# Design review of a nanobody against a Pasteurellaceae DUF3892 protein

The target is a DUF3892 domain-containing protein from Pasteurellaceae, possibly a single domain of the full protein. The modelled site spans helices, strands and loops, mixing charged side chains with methionines and accessible backbone.

Target sequence: MRTVKQLIREAMMEEEMNKPDIYIYKVKYDDNNAIARLKVKFTKPSLSKEFDLSRDLIVSMLNTGKLSIKTRIYKNGKWIDGDDVSLYGDKFITTDGNGKKTDNLGNLPKF

Starting nanobody (VHH) sequence: EVQLVESGGGVVQPGGSLRLSCAASGFNFKVYRMAWYRQAAGIERELIASIFGRSRTAYVDSVKGRFTISRDNSENTMYLQMNSLRAEDTGLYYCARRSSSPYRGDYWGQGTLVTVSS

Predicted complex (target, then binder):
Amino acid sequence: MRTVKQLIREAMMEEEMNKPDIYIYKVKYDDNNAIARLKVKFTKPSLSKEFDLSRDLIVSMLNTGKLSIKTRIYKNGKWIDGDDVSLYGDKFITTDGNGKKTDNLGNLPKF
Amino acid sequence: EVQLVESGGGVVQPGGSLRLSCAASGFNFKVYRMAWYRQAAGIERELIASIFGRSRTAYVDSVKGRFTISRDNSENTMYLQMNSLRAEDTGLYYCARRSSSPYRGDYWGQGTLVTVSS
């Protein structure tokens, strides 16, 4: 039988297991409609200030196989986790791993 | 069609070991976060381990040090090595591909039964 304290601890552990290392909030496209730059925050030890990272750095981070990245969106007054971000064809940044050979982070705001 | 098929469940004594497998098909396995859930009788499924990429793993405290999640992307297979099994580990074990997005579905296997008893 689980106590209330045990249930709270278990819910916190599941949330921690699902927390990525990096959230992507905004994207900047180049003239060829490929992602050039991304606005991100790091999640640990706590949510960081916003950073502007190159596409190539995000690709390199994902290629390590050791980092988890998700999109994050503001909707209806709260922040909602988006999907895991991965590489399609080892180079296209996407939340749709079965999609086309193109960058696709959904409808993230542009900057 | 996305399919996830678990295997490797069985009956084992306390302190024993089992290795579960999850064969995946119908999607680009290597780019997705995969997870193991377990369900004991009368309770909801609980997330116990996850893996993203090659080696970005996480575990709930109750299995840390005893269970190891891994994957072989060339074989489209995820594994759960379960050591030092306890009676409370008894349950139906599911592999899953879940999404936090409301626009993408969750995918589950049928589950494989693990029974830890003397």

All structures and outcomes here are computed predictions, and none has been tested in the laboratory. Numbering is sequential along each chain and follows no antibody scheme.

At the start, the binder's Lys30, Arg33, Arg56 and Arg104 form salt bridges with the target's Asp90, Asp84, Asp21 and Asp83, respectively. The binder's framework rests on the target helix bearing Met13, Glu14 and Met17. Each step is compared with the parent sequence, meaning the best design up to that point.

## Step 1: Gly53Arg

Gly53Arg, in CDR2, comes out ahead in the prediction and is carried forward. Glycine only grazes target Gly65, whereas arginine hydrogen-bonds to the backbone of target Leu67 and Val85. A long hydrogen-bond donor plausibly suits this exposed backbone. However, the pose also shifts, with binder Arg33 trading target Ser68 for Asn18 and binder Tyr37 bonding to target Arg2 and Glu10, so the benefit may not be local.

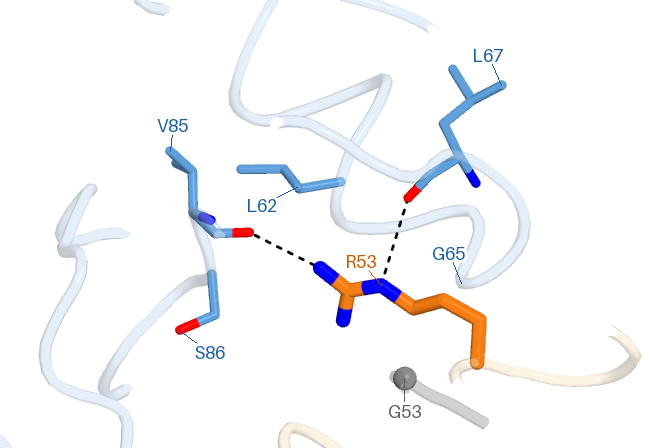
Gly53Arg near target Gly65, Leu67 and Val85, with the old side chain gray, the new one orange and target residues blue. The close-ups each come from a single predicted structure, whose polar contacts are dashed; a bond that most other predictions lack is treated as absent in the text.

## Step 2: Ser100Phe

In CDR3, Ser100Phe is expected to reduce affinity sharply, so serine stays. Serine lightly contacts target Asp83 and Asp84. Phenylalanine makes a backbone hydrogen bond with target Asp84 and lies against Asp84, Ser86, Thr95 and Gly97, while binder Tyr37 loses its bond to target Arg2. Covering such a polar patch with a ring may cost more than it returns.

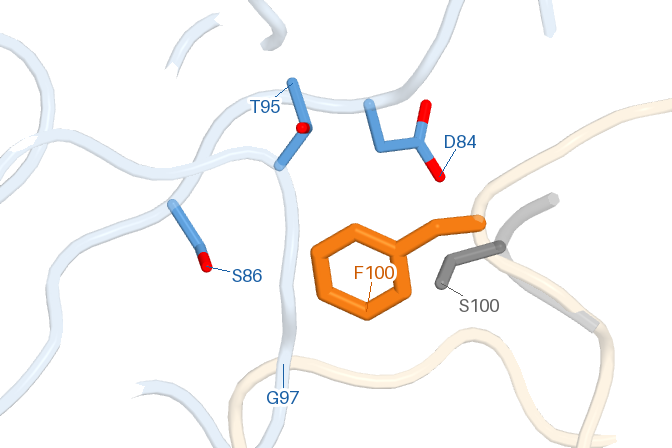
Ser100Phe beside target Asp84, Ser86, Thr95 and Gly97.

## Step 3: Tyr59Phe

Tyr59Phe is predicted to be tolerated, with essentially no change, and the parent sequence stands. Either ring at this CDR2 position only brushes target Met13, which suggests that the hydroxyl contributes little.

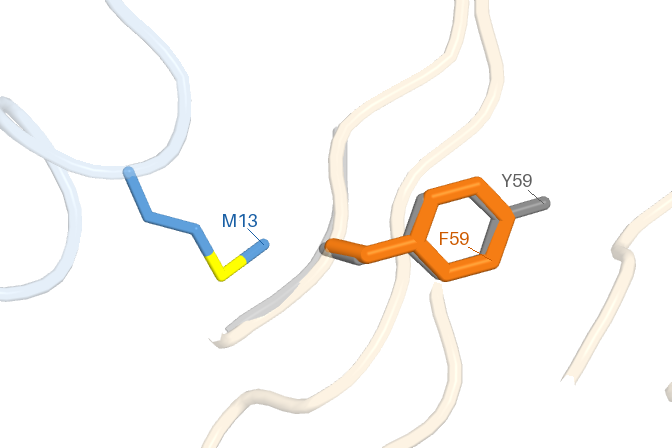
Tyr59Phe next to target Met13.

## Step 4: Arg54Ala and Ser55His

Together, the CDR2 replacements Arg54Ala and Ser55His come out far behind in the prediction and are dropped. Alanine gives up arginine's light contact with target Thr64, Gly65 and Lys66, and position 55 has no stable partner before or after. Binder Arg53 also loses its bond to the backbone of target Leu67, hinting at an indirect effect on the loop.

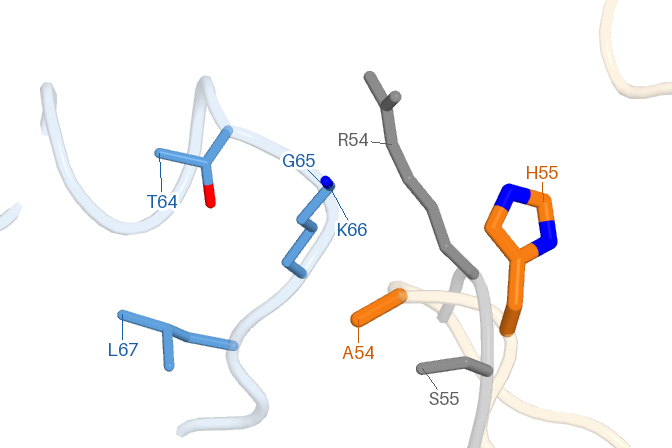
Arg54Ala and Ser55His with target Thr64, Gly65, Lys66 and Leu67.

## Step 5: Arg54Ala

For Arg54Ala alone, the predicted effect is strongly negative, so the histidine is not needed to produce a large loss. Alanine retains only a faint contact with target Gly65, and binder Tyr37 loses its bonds to target Arg2 and Glu10. Arg54 stays, although its own slight contacts do not explain the size of the effect.

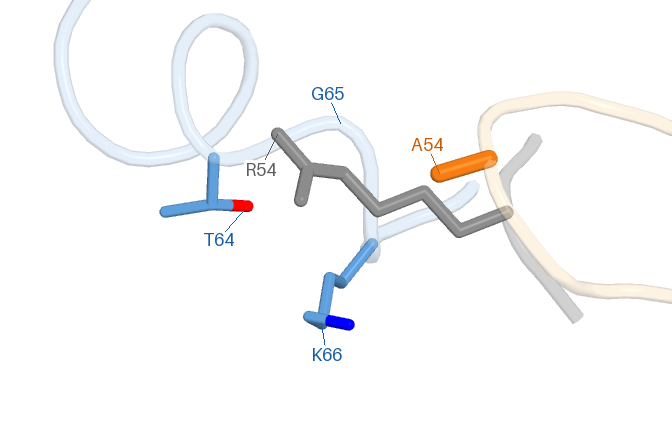
Arg54Ala near target Thr64, Gly65 and Lys66.

## Step 6: Arg54Trp

The Arg54Trp variant is expected to be a much weaker binder and is set aside. It cannot be placed reliably on the target, so its contacts are unknown. Bulk alone apparently does not substitute for arginine beside the target's Gly65 loop.

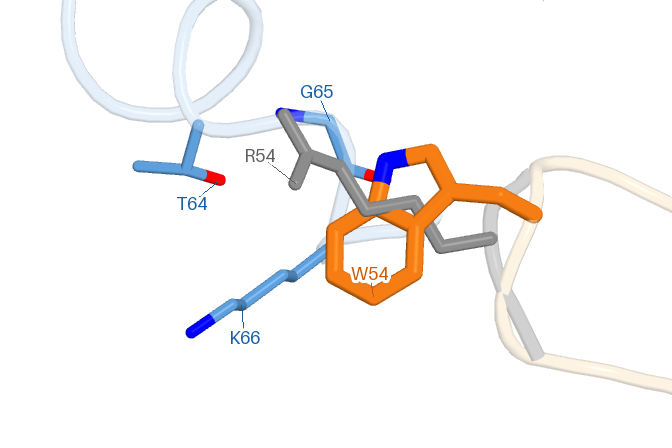
Arg54Trp laid onto the parent's pose, with target Thr64, Gly65 and Lys66.

## Step 7: Asp106Gln

Asp106Gln, in CDR3, is predicted to be very damaging, and aspartate is retained. It forms a salt bridge with target Arg2 that neutral glutamine cannot reproduce. Losing that charge pair is a plausible cause, though the variant yields no dependable pose to confirm it.

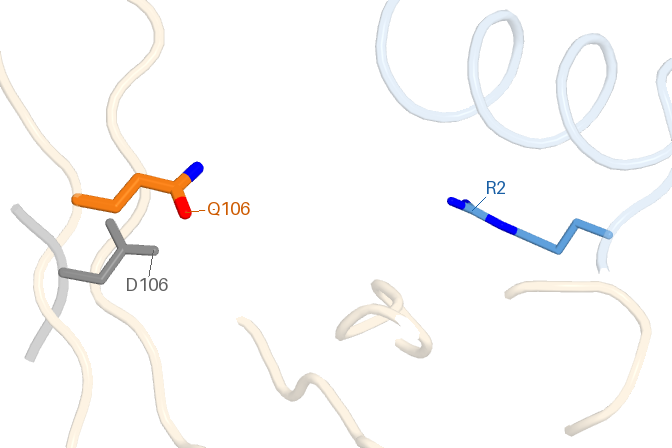
Asp106Gln beside target Arg2.

## Step 8: Arg53Asn and Tyr59Met

Combining Arg53Asn with Tyr59Met is expected to reduce affinity greatly, and neither is kept. The shorter asparagine bonds to the backbone of target Gly65 in place of Leu67 and Val85. The pose shifts, and binder Tyr37 loses target Arg2 and Glu10. Methionine skims target Met13 just as tyrosine does, making position 53 the likelier cause, but the two are not separated.

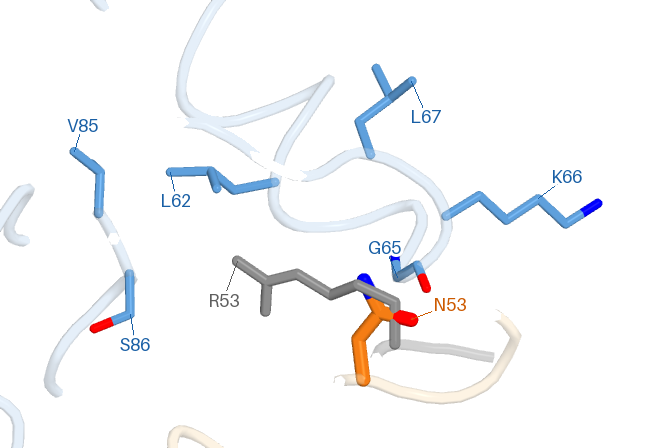
Arg53Asn among target Gly65, Leu67, Val85 and their neighbours.

## Step 9: Asn28Thr, Ser50Arg and Ile51Leu

With Asn28Thr in CDR1 and Ser50Arg and Ile51Leu in CDR2, the design falls far behind in the prediction and is discarded. In the parent, Asn28 has a backbone hydrogen bond to target Asn98, and Ile51 grazes target Met17. Binder Ser50 sits against target Glu14 and Met17, bonding to the glutamate. Arginine may be too large for that space, but the variant's pose is uncertain and no replacement can be singled out.

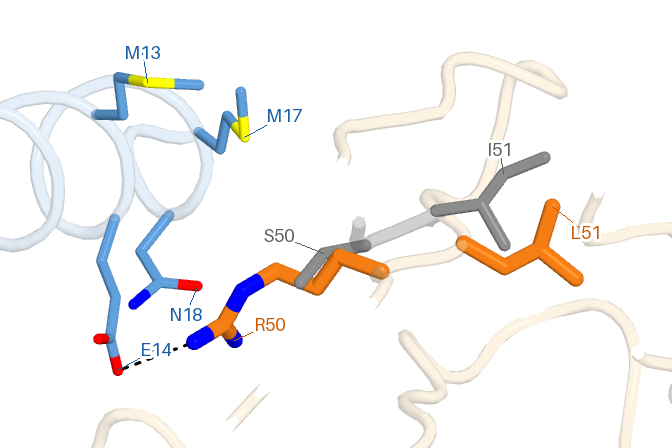
Ser50Arg and Ile51Leu with target Met13, Glu14, Met17 and Asn18.

## Step 10: Lys30Asn, Tyr32Asn and Asp106His

The predicted effect of Lys30Asn, Tyr32Asn and Asp106His is heavily negative, leaving the parent sequence unchanged. The replacements remove the charges that pair binder Lys30 with target Asp90 and binder Asp106 with target Arg2, along with the CDR1 ring resting on target Gly97. No trustworthy pose emerges, and any of these losses could matter.

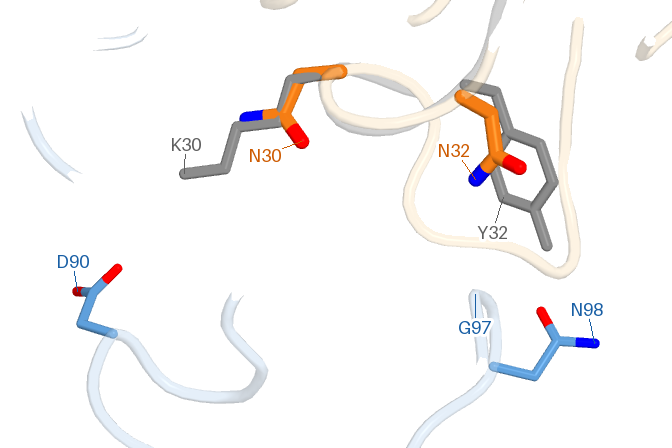
Tyr32Asn and Lys30Asn near target Asp90, Gly97 and Asn98.

## Step 11: Arg53Trp

Arg53Trp is expected to give a far weaker binder and is not adopted. The variant has no reliable placement. A rigid indole probably cannot follow arginine's path to the backbone of target Leu67 and Val85, and it may crowd the loop.

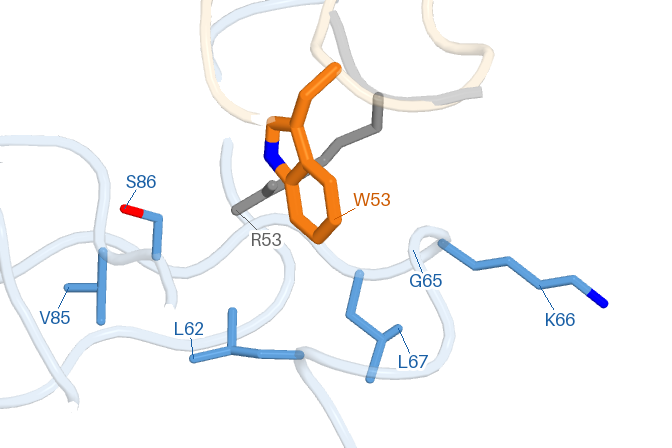
Arg53Trp laid onto the parent's pose, near target Gly65, Leu67 and Val85.

## Step 12: Val31Asn, Arg53Leu and Ser55Asp

Val31Asn, Arg53Leu and Ser55Asp are together expected to enhance affinity, and all enter the parent sequence. In CDR1, Asn31 keeps valine's contact with target Ser86, adds packing against Gly97 and hydrogen-bonds to the backbone of target Leu87 and Gly97. A small amide is well suited to such exposed backbone.

Binder Leu53 exchanges arginine's backbone bonds for packing against target Lys66 and Ser68, while Asp55, like the serine it replaces, has no lasting contact. The new CDR1 bonds are an attractive explanation, but the credit belongs to the set.

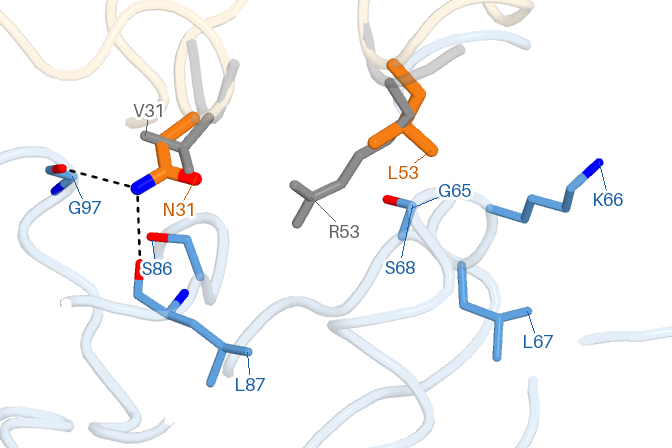
Arg53Leu and Val31Asn with target Lys66, Ser68, Ser86, Leu87 and Gly97.

## Step 13: Phe27Thr and Ser100His

Pairing Phe27Thr with Ser100His is predicted to be severely damaging, and both are dropped. In the parent, Phe27 hardly reaches target Asn98, and Ser100 lies against target Asp84. The variant's pose is unresolved. As with Ser100Phe, a ring may fit poorly at position 100, although losing Phe27 could also unsettle CDR1.

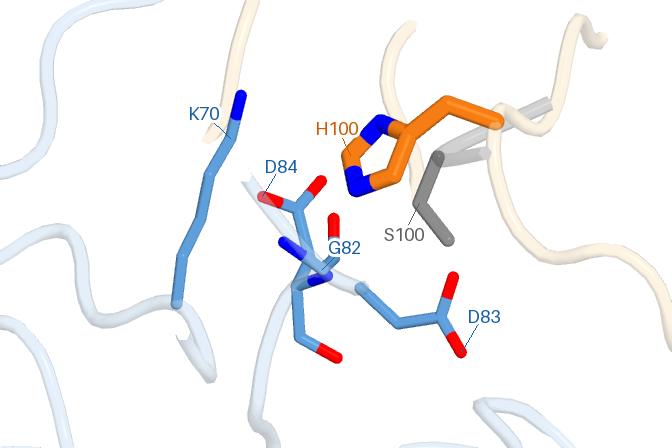
Ser100His laid onto the parent's pose, with target Lys70, Gly82, Asp83 and Asp84.

## Step 14: Asn31Pro and Tyr59Trp

The variant carrying Asn31Pro and Tyr59Trp comes out far behind in the prediction and is not kept. Proline lacks the amide that bonds to target Leu87 and Gly97, and tryptophan adds bulk where tyrosine just touches target Met13. Without a credible pose, either could be responsible.

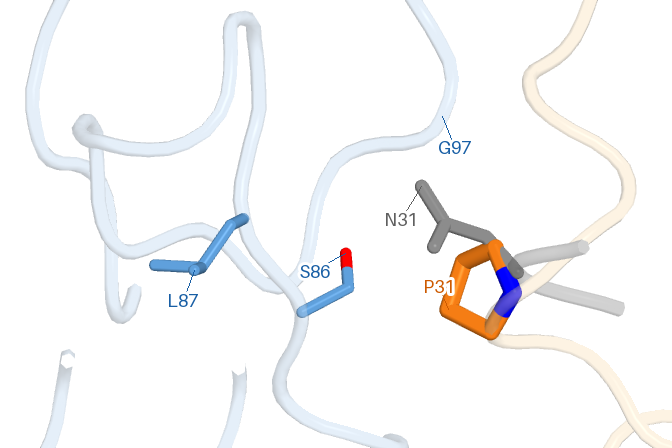
Asn31Pro beside target Ser86, Leu87 and Gly97.

## Step 15: Arg54Pro

Arg54Pro is expected to reduce affinity substantially, so the parent sequence stands. Arginine has no persistent target contact in this parent, whereas proline lies along target Gly65, Lys66, Leu67 and Ser68. Elsewhere, binder Lys30 loses its salt bridge with target Asp90, and binder Ser50 leaves target Met17. The stiffer loop may gain local packing at the expense of the wider interface.

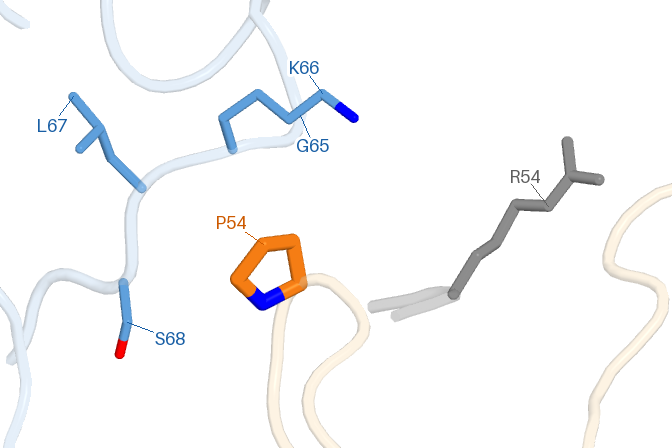
Arg54Pro with target Gly65, Lys66, Leu67 and Ser68, the old binder laid onto the new pose.

## Step 16: Asn31Val and Tyr103Thr

For Asn31Val with Tyr103Thr, the predicted effect is strongly negative, and neither is carried forward. Valine still touches target Ser86 but loses the bonds to Leu87 and Gly97. Binder Asn28, Lys30 and Tyr32 lose contacts too, while position 103 in CDR3 has no stable partner either way. This suggests that Asn31 steadies CDR1, though a contribution from Tyr103Thr cannot be excluded.

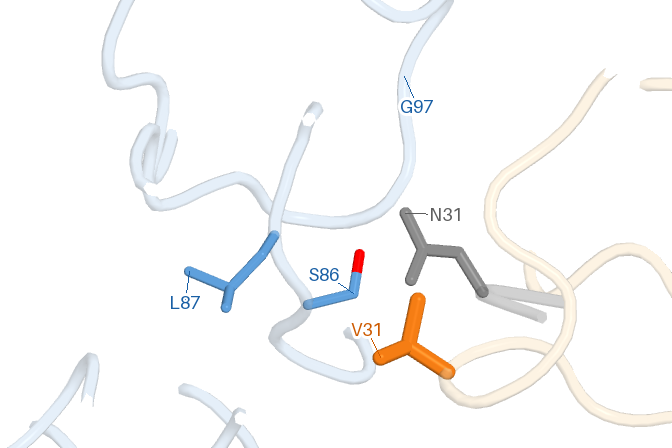
Asn31Val near target Ser86, Leu87 and Gly97.

## Step 17: Arg33Val

In CDR1, Arg33Val is predicted to be highly damaging, and arginine remains. Despite lying near the like charge of target Lys70, it bonds to target Asn18 and forms a salt bridge with Asp84. Short, nonpolar valine can do neither, which may be why the variant finds no convincing pose.

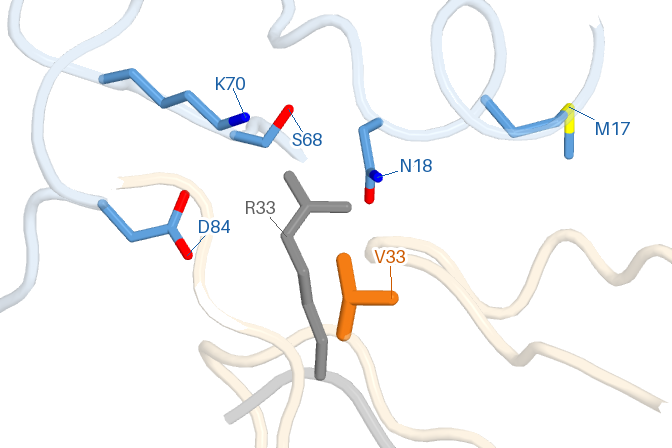
Arg33Val with target Met17, Asn18, Ser68, Lys70 and Asp84.

## Step 18: Leu53Gly and Arg54Pro

With Leu53Gly and Arg54Pro, the design is expected to be a stronger binder and becomes the parent sequence. Leucine's packing against target Lys66 and Ser68 disappears, and neither new residue holds a steady contact. Instead the pose shifts: binder Asn28 moves from target Asn98 to the backbone of Leu87, binder Lys30 settles against target Asn63 and Gly65, and binder Asn31 releases target Gly97.

This variant differs from that of step 15 only at position 53, so glycine accounts for the reversal when proline follows it. Its flexibility may let the loop accommodate the rigid ring.

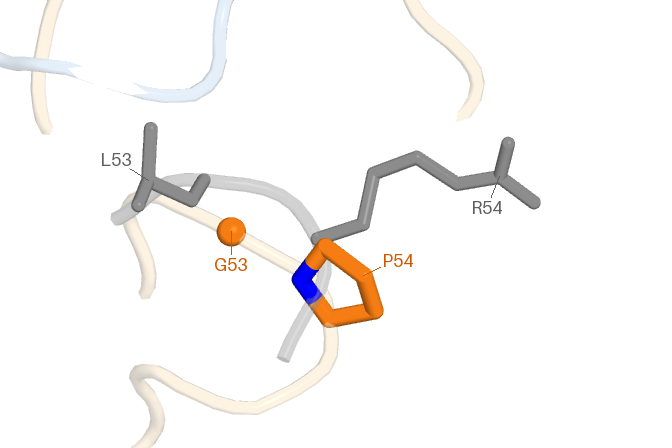
Leu53Gly and Arg54Pro, the old binder laid onto the new pose, with no target residue close enough to draw.

## The resulting design

The step 18 design is the best overall and comes out far ahead of the start in the prediction, with a confidently modelled interface. It differs from the start by Val31Asn, Arg54Pro and Ser55Asp, with position 53 back to glycine.

Final sequence: EVQLVESGGGVVQPGGSLRLSCAASGFNFKNYRMAWYRQAAGIERELIASIFGPDRTAYVDSVKGRFTISRDNSENTMYLQMNSLRAEDTGLYYCARRSSSPYRGDYWGQGTLVTVSS

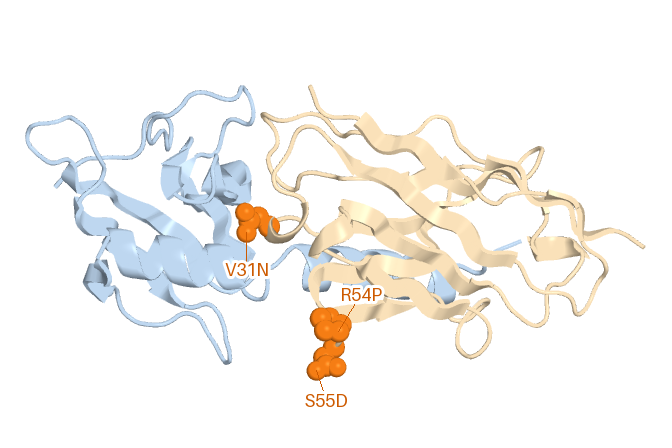
The whole final complex, with the target pale blue, the binder pale orange and the side chains that differ from the start as orange spheres.

## What this target wants from a binder

The predictions favor a polar CDR1 that bonds to exposed target backbone. In the final model, binder Asn28 and Asn31 reach target Leu87, and Asn31 also reaches Leu62. Binder Tyr32 bonds to target Ser86, and the long Arg33 to target Met17 and Asn18.

Complementary charges surround these contacts. Binder Lys30, Arg56, Arg98 and Arg104 pair with target Asp90, Asp21, Glu14 and Asp83, while binder Glu46 and Asp61 pair with target Arg2 and Arg9. Packing comes from binder Leu47, Ser50 and Ala58 on the target's methionine-bearing helix, Phe52 along target Lys66 to Ser68, and Pro102 and Tyr103 around target Ile80. Most of these roles rest on the modelled structure alone. Single replacements support Arg33 and Asp106, though both in earlier poses.

The predictions also favor a small polar residue at binder position 100, where serine bonds to target Lys70 and Asp81, and they favor treating positions 53 and 54 as a unit, with glycine before proline. They disfavor rings at 100, tryptophan at 53 or 54, alanine at 54 after Arg53, proline after Leu53, and removing the charge at 33 or 106. Extra contacts at one residue are a poor guide when the rest of the modelled interface loses its own.